User: What is the target, and where does the nanobody sit on it?

Model: It is a DUF7793 domain-containing protein from Oceanospirillales, possibly just one domain. The site combines helical patches with neighbouring loops. Every structure and binding effect here is computed, not measured.

User: Here are the sequences, each numbered sequentially rather than by an antibody scheme.

Target: MAMGDRPVSWLTEDGILCHDLTGYRHLSMDLIRYLSRQHVLLTDGRPARVMVLADDLLTVDFEVQLFASRAWVSKLIASLAVVCHSFVIQHLTSMFISYHAPSYPVRVFTCRQEAEDWSRSVTEPDKR

Starting nanobody: QVQLQESGGGLVQPGGSLRLSCAASGDTSDVFLNGWYRQAPGHQRELVAVKFDEDFADYTESVKGRFTISRDNARKMVYLQMNSLKPEDTAVYYCNAGSVSGPNRLKGWRPYWGQGTQVTVSS

This is the structural model for those sequences.
């Protein structure tokens, strides 16, 4: 457990909502609750392209996988980029895509810049 | 096209309770009631409570355990039960909602705010 520290969340100039989970080894429902509140705080409840820095994550609560497939999450998340080098998290993300088939694009990256570039390209039908 | 109307505010003594209501009217088919914000004189508007779905809500730390948010999606209502009120809860409370129209959710999102309801906690 982090000693009073919370993940850093911010909104980039072009509207990407970023969560830095550095230092967090486990993705719990409590952490998801906090990140969801940060989403509303930073965007006033607006849908956003989301990028998560997840290099230190090792495990995810079973309830979190069910939570991530809920309909209201699809209303808030326009796209999800996961930045990590962990093979476990990469596999869990692939399984999430396969089993829950989210209505928003989800993709895993090992390079933060590529994740940002991809996020900027998603859901922009009026731009080429 | 969407209007939000808050009600239920008033003057109450410390330790008292109030229940705020927010009704959405107009073209509400695509409207999602997010929750409650408040603004005290000289301060920025702050998030108080948000309801994500039937089983999932969150609150700002100063009101945890005292306030409860609930929502009736069929009637397009959101409520805030406020117990154990303190003078620092004095503020105008605003209901917030959003809607999304069209194929691009990023461009088609619109926020809606109510006019606010005054809550005053003083002895």

What does R105→P do in the nanobody's CDR3?

Model: R105 rests on target P47 and hydrogen-bonds to the backbone of S74 and I77. The mutant is expected to bind about as well as the start, which remains the current lead. Proline touches P47 and A78 in a shifted pose, where new contacts may offset the lost hydrogen bonds.

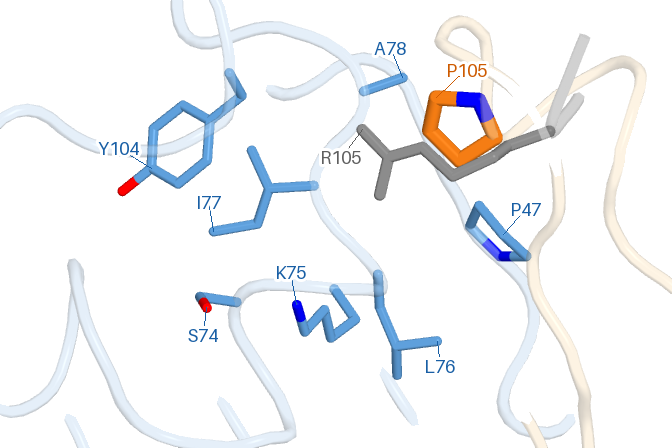
R105→P near target P47, S74 and I77, with old side chains gray, new ones orange and target residues blue. The close-ups each come from a single predicted structure, whose polar contacts are dashed; the text goes by what most predictions agree on, which may be fewer bonds.

User: And L106→K?

Model: L106 nestles among target P47, A48, R49, A78 and T123. This mutant is expected to be a weaker binder. Lysine only grazes P125, and binder R105 loses its hydrogen bonds. A charged side chain probably suits this largely nonpolar spot poorly.

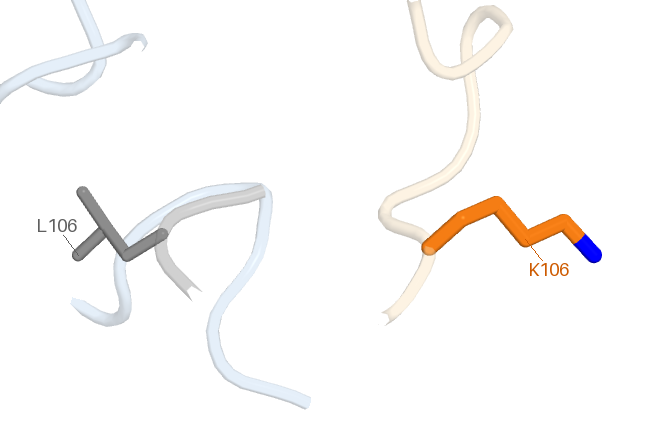
L106→K, with the old binder laid onto the new pose.

User: What about D55→S in CDR2?

Model: D55 only brushes target R70. Predicted binding is essentially unchanged. Serine is just as peripheral, so the charge seems to matter little.

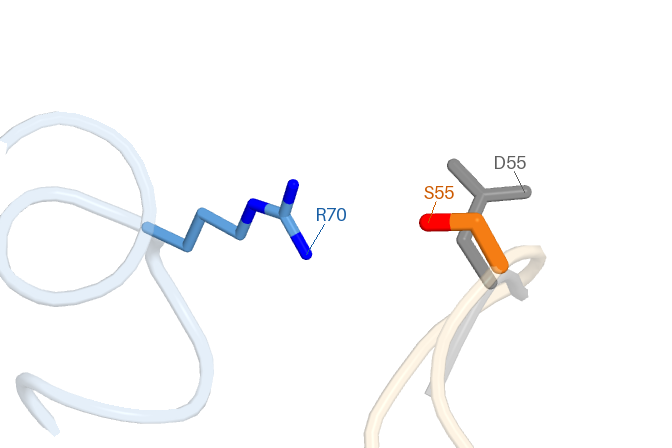
D55→S beside target R70.

User: How does R105→H/W109→Q fare?

Model: R105 meets target P47, S74 and I77, while W109 lies along D44 to P47 and hydrogen-bonds to the G45 backbone. The mutant is expected to be a much weaker binder. No reliable pose emerges. Losing tryptophan's broad surface may be responsible, but neither edit is isolated.

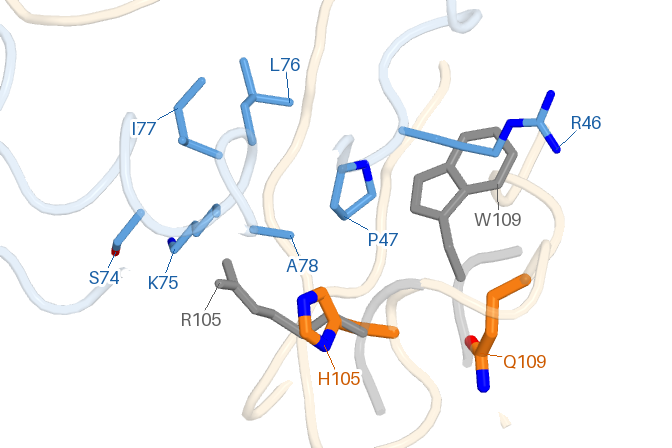
R105→H/W109→Q with target R46, P47 and S74 to A78.

User: And N104→V?

Model: N104 hydrogen-bonds to the backbone of target T123 and touches P125. Binding is expected to stay about level. Valine leans on E124 and P125, suggesting that the hydrogen bond is replaceable.

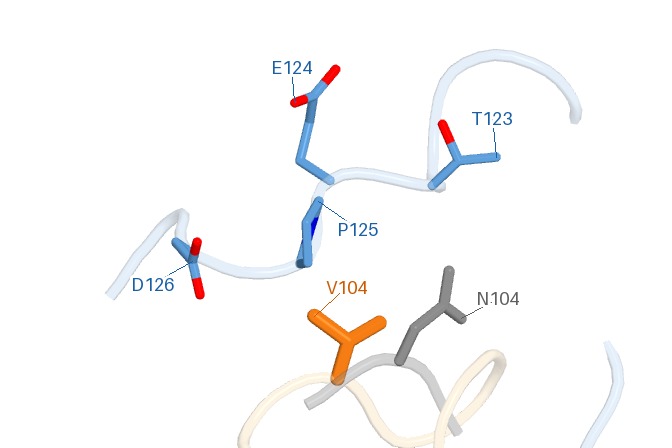
N104→V near target T123 to D126.

User: What happens with G98→I/R105→Y?

Model: G98 has no steady contact, and R105 still meets target P47, S74 and I77. This mutant is expected to be a stronger binder and becomes the current lead. Isoleucine reaches target G45, tyrosine lies against P47, K75 and P125, and binder F32 gains K75 and L76. Added nonpolar contact plausibly helps, though the credit cannot be divided.

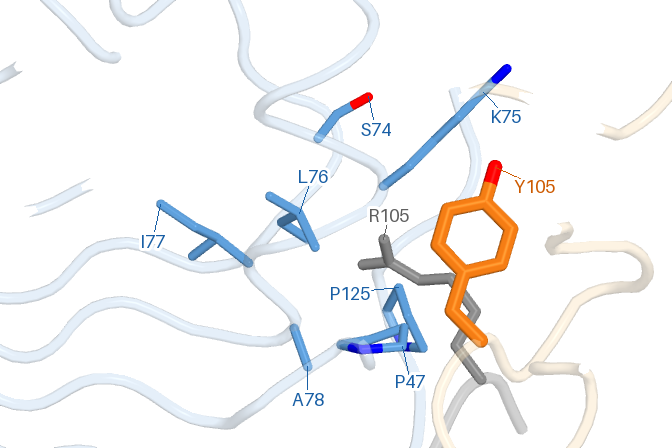
R105→Y, one edit of the pair, near target P47, K75 and P125.

User: What about P111→G?

Model: P111 has no lasting contact with the target. A stronger binder is expected, and this becomes the current lead. Glycine makes no steady contact either, so contacts do not explain the gain. A freer backbone might let CDR3 settle better.

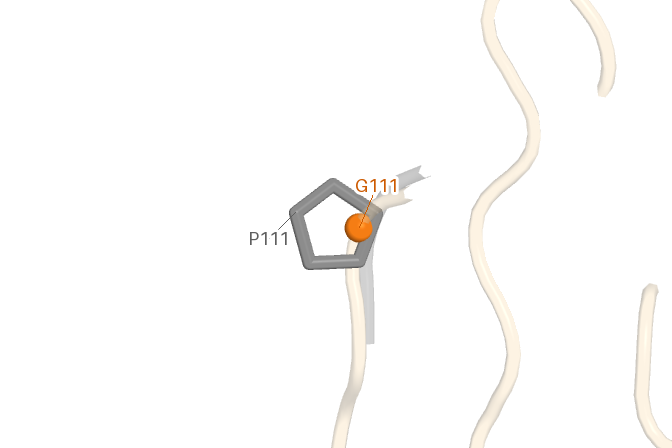
P111→G, with no target residue close enough to draw.

User: And Y105→P?

Model: In the current lead, Y105 touches target P47 and K75. The mutant is expected to be a stronger binder, so proline is carried forward. It keeps both partners, and binder Y37 gains target D44. Proline made no clear difference against arginine at the start, so any benefit from stiffening the loop may depend on the surrounding edits.

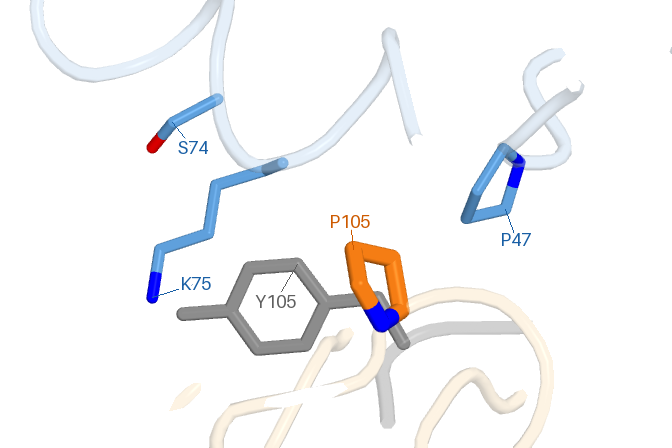
Y105→P near target P47, S74 and K75.

User: What does N104→L/W109→Y do?

Model: N104 now just skims target T123, and W109 covers R46 and P47. Here a weaker binder is expected. Leucine reaches P47 and tyrosine keeps tryptophan's partners, but the pose shifts, pulling binder L33 and I98 off target G45 and binder Y37 off D44. Since position 104 tolerated valine, the smaller ring at 109 is a suspect, though unproven.

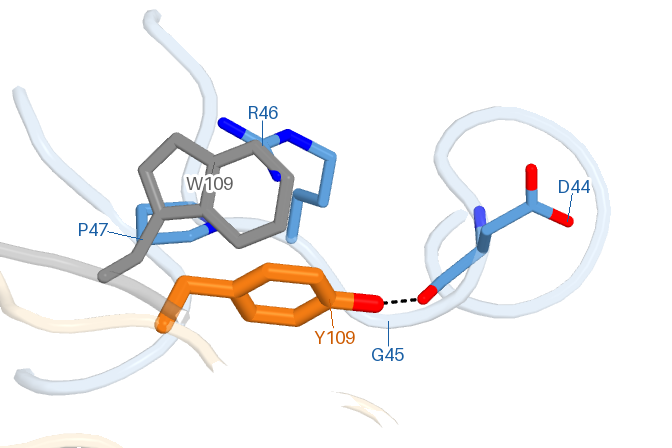
W109→Y, one edit of the pair, beside target D44 to P47.

User: How about F52→Y?

Model: F52 sits among target S36, V40, W72 and L76. The prediction is for comparable binding, so the current lead stays. Tyrosine hydrogen-bonds to the S36 backbone but loses L76, perhaps an even trade.

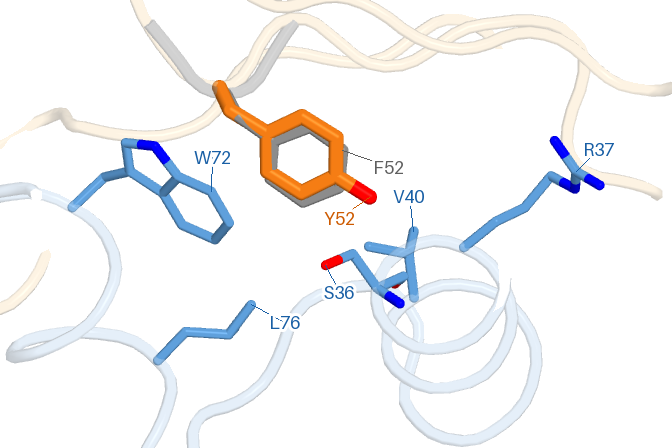
F52→Y among target S36, V40, W72 and L76.

User: And V100→P?

Model: V100 rests against target K75. The mutant is expected to be a weaker binder. Proline hardly reaches K75, and target D44 loses both binder Y37 and its salt bridge with binder R45. The constrained backbone may displace CDR3 and unsettle the nearby framework.

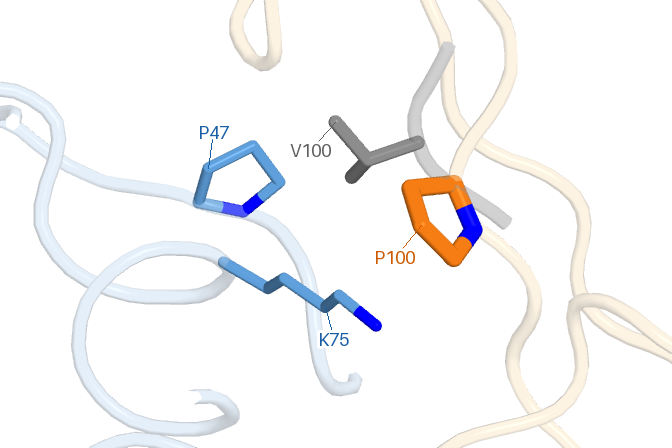
V100→P near target P47 and K75.

User: What about F32→L/F56→L?

Model: F32, in CDR1, touches target W72, K75 and L76, while F56 touches R33, S36, F67 and W72. This pair is expected to give a weaker binder. The leucines keep those partners except S36, but binder F52 loses target L76 and binder P105 loses K75. Smaller side chains may fit the helices less snugly, though either edit could be responsible.

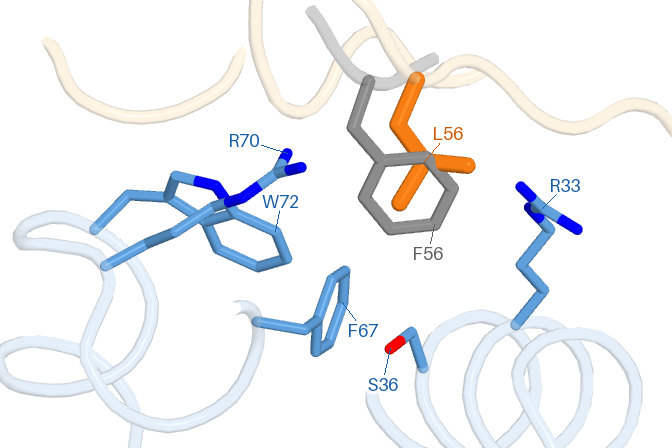
F56→L, one edit of the pair, near target R33, S36, F67 and W72.

User: And F56→N/Y59→D?

Model: F56 has those same partners, and Y59 is at the fringe of target R37. Expected binding hardly moves, and the current lead stands. Asparagine retains only F67, aspartate stays marginal, and binder D55 gains a salt bridge with target R70. Barring compensation, the ring at 56 looks dispensable, which points tentatively to F32→L in the previous mutant.

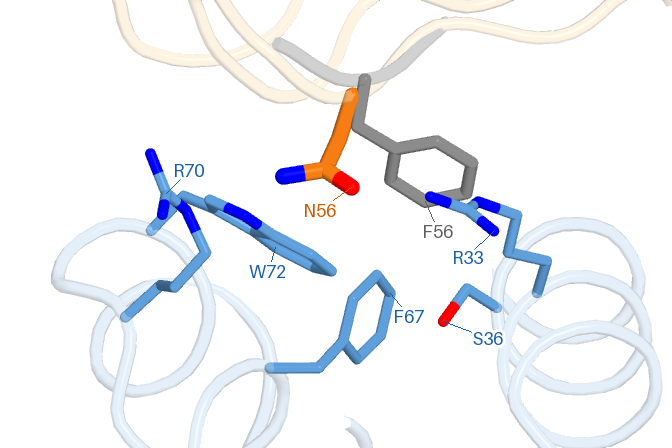
F56→N, one edit of the pair, near target R33, F67 and W72.

User: How does F52→V/N96→Y fare?

Model: F52 spans target S36, V40, W72 and L76, while N96 lightly meets D44. The mutant is expected to be a weaker binder. Valine keeps only W72. Tyrosine settles against D44, which gains a hydrogen bond from binder Y37 but loses its salt bridge with binder R45. Valine is probably too small for a space that either aromatic ring fills, though N96→Y may contribute.

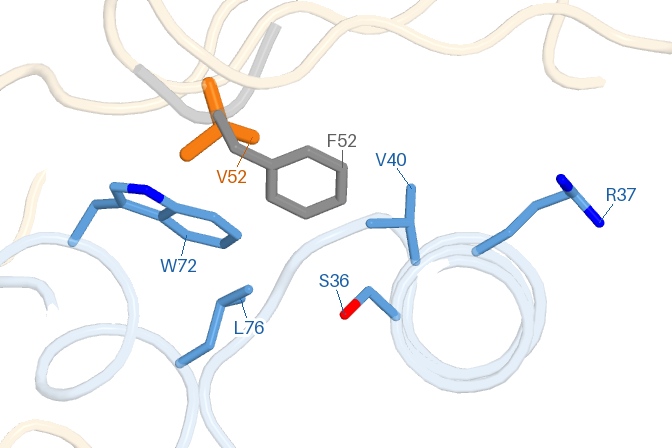
F52→V, one edit of the pair, near target S36, V40, W72 and L76.

User: And D58→E?

Model: D58 forms a salt bridge with target R37. Predicted binding is much the same, so the edit is not kept. Glutamate preserves the bridge and also touches R33, suggesting that either acid serves.

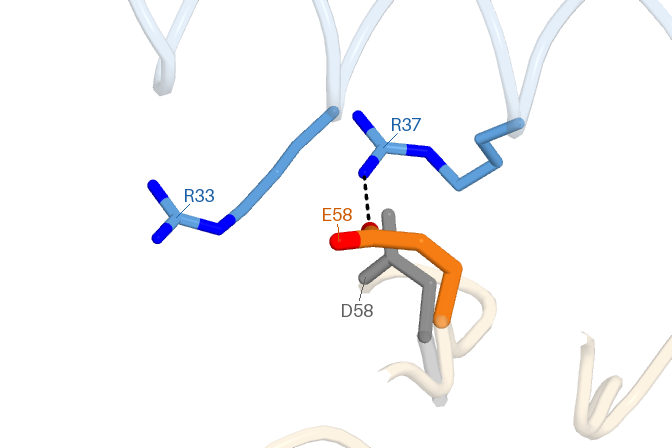
D58→E beside target R33 and R37.

User: Which design comes out best overall?

Model: The one carrying G98→I/R105→P/P111→G. It is expected to be a much stronger binder than the start, with a confidently predicted interface.

Final nanobody: QVQLQESGGGLVQPGGSLRLSCAASGDTSDVFLNGWYRQAPGHQRELVAVKFDEDFADYTESVKGRFTISRDNARKMVYLQMNSLKPEDTAVYYCNAISVSGPNPLKGWRGYWGQGTQVTVSS

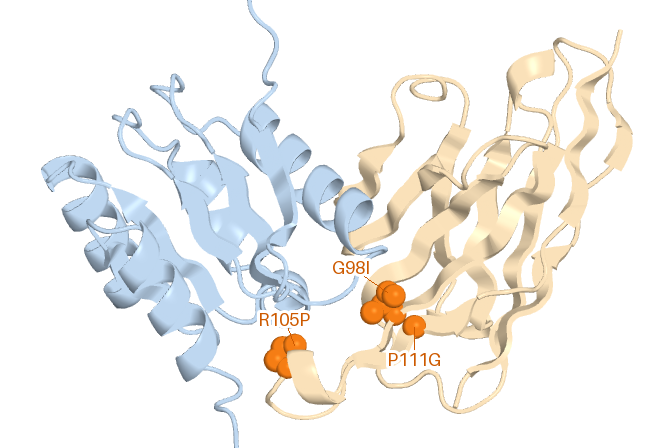
The final complex, with the target pale blue, the binder pale orange and side chains that differ from the start as orange spheres.

User: So what does this target want from a binder?

Model: The predictions favor nonpolar coverage of both helices and loops. On the helices, that means an aromatic ring at binder 52 against target V40 and W72, and probably F32 against K75 and L76. In CDR3, they favor leucine at 106 beside target P47 and A78, valine at 100 against K75, and probably tryptophan at 109 over R46 and P47, along with the combination of I98, P105 and G111.

Salt bridges surround this core, pairing binder R45 with target D44, binder D53 with target R70, and either acid at binder 58 with target R37. Binder positions 55, 56, 59 and 104 look more tolerant, though not every substitution there is cleared.

The predictions disfavor lysine at 106, proline at 100 and, less certainly because those edits came in pairs, smaller side chains at 32, 52 and 109.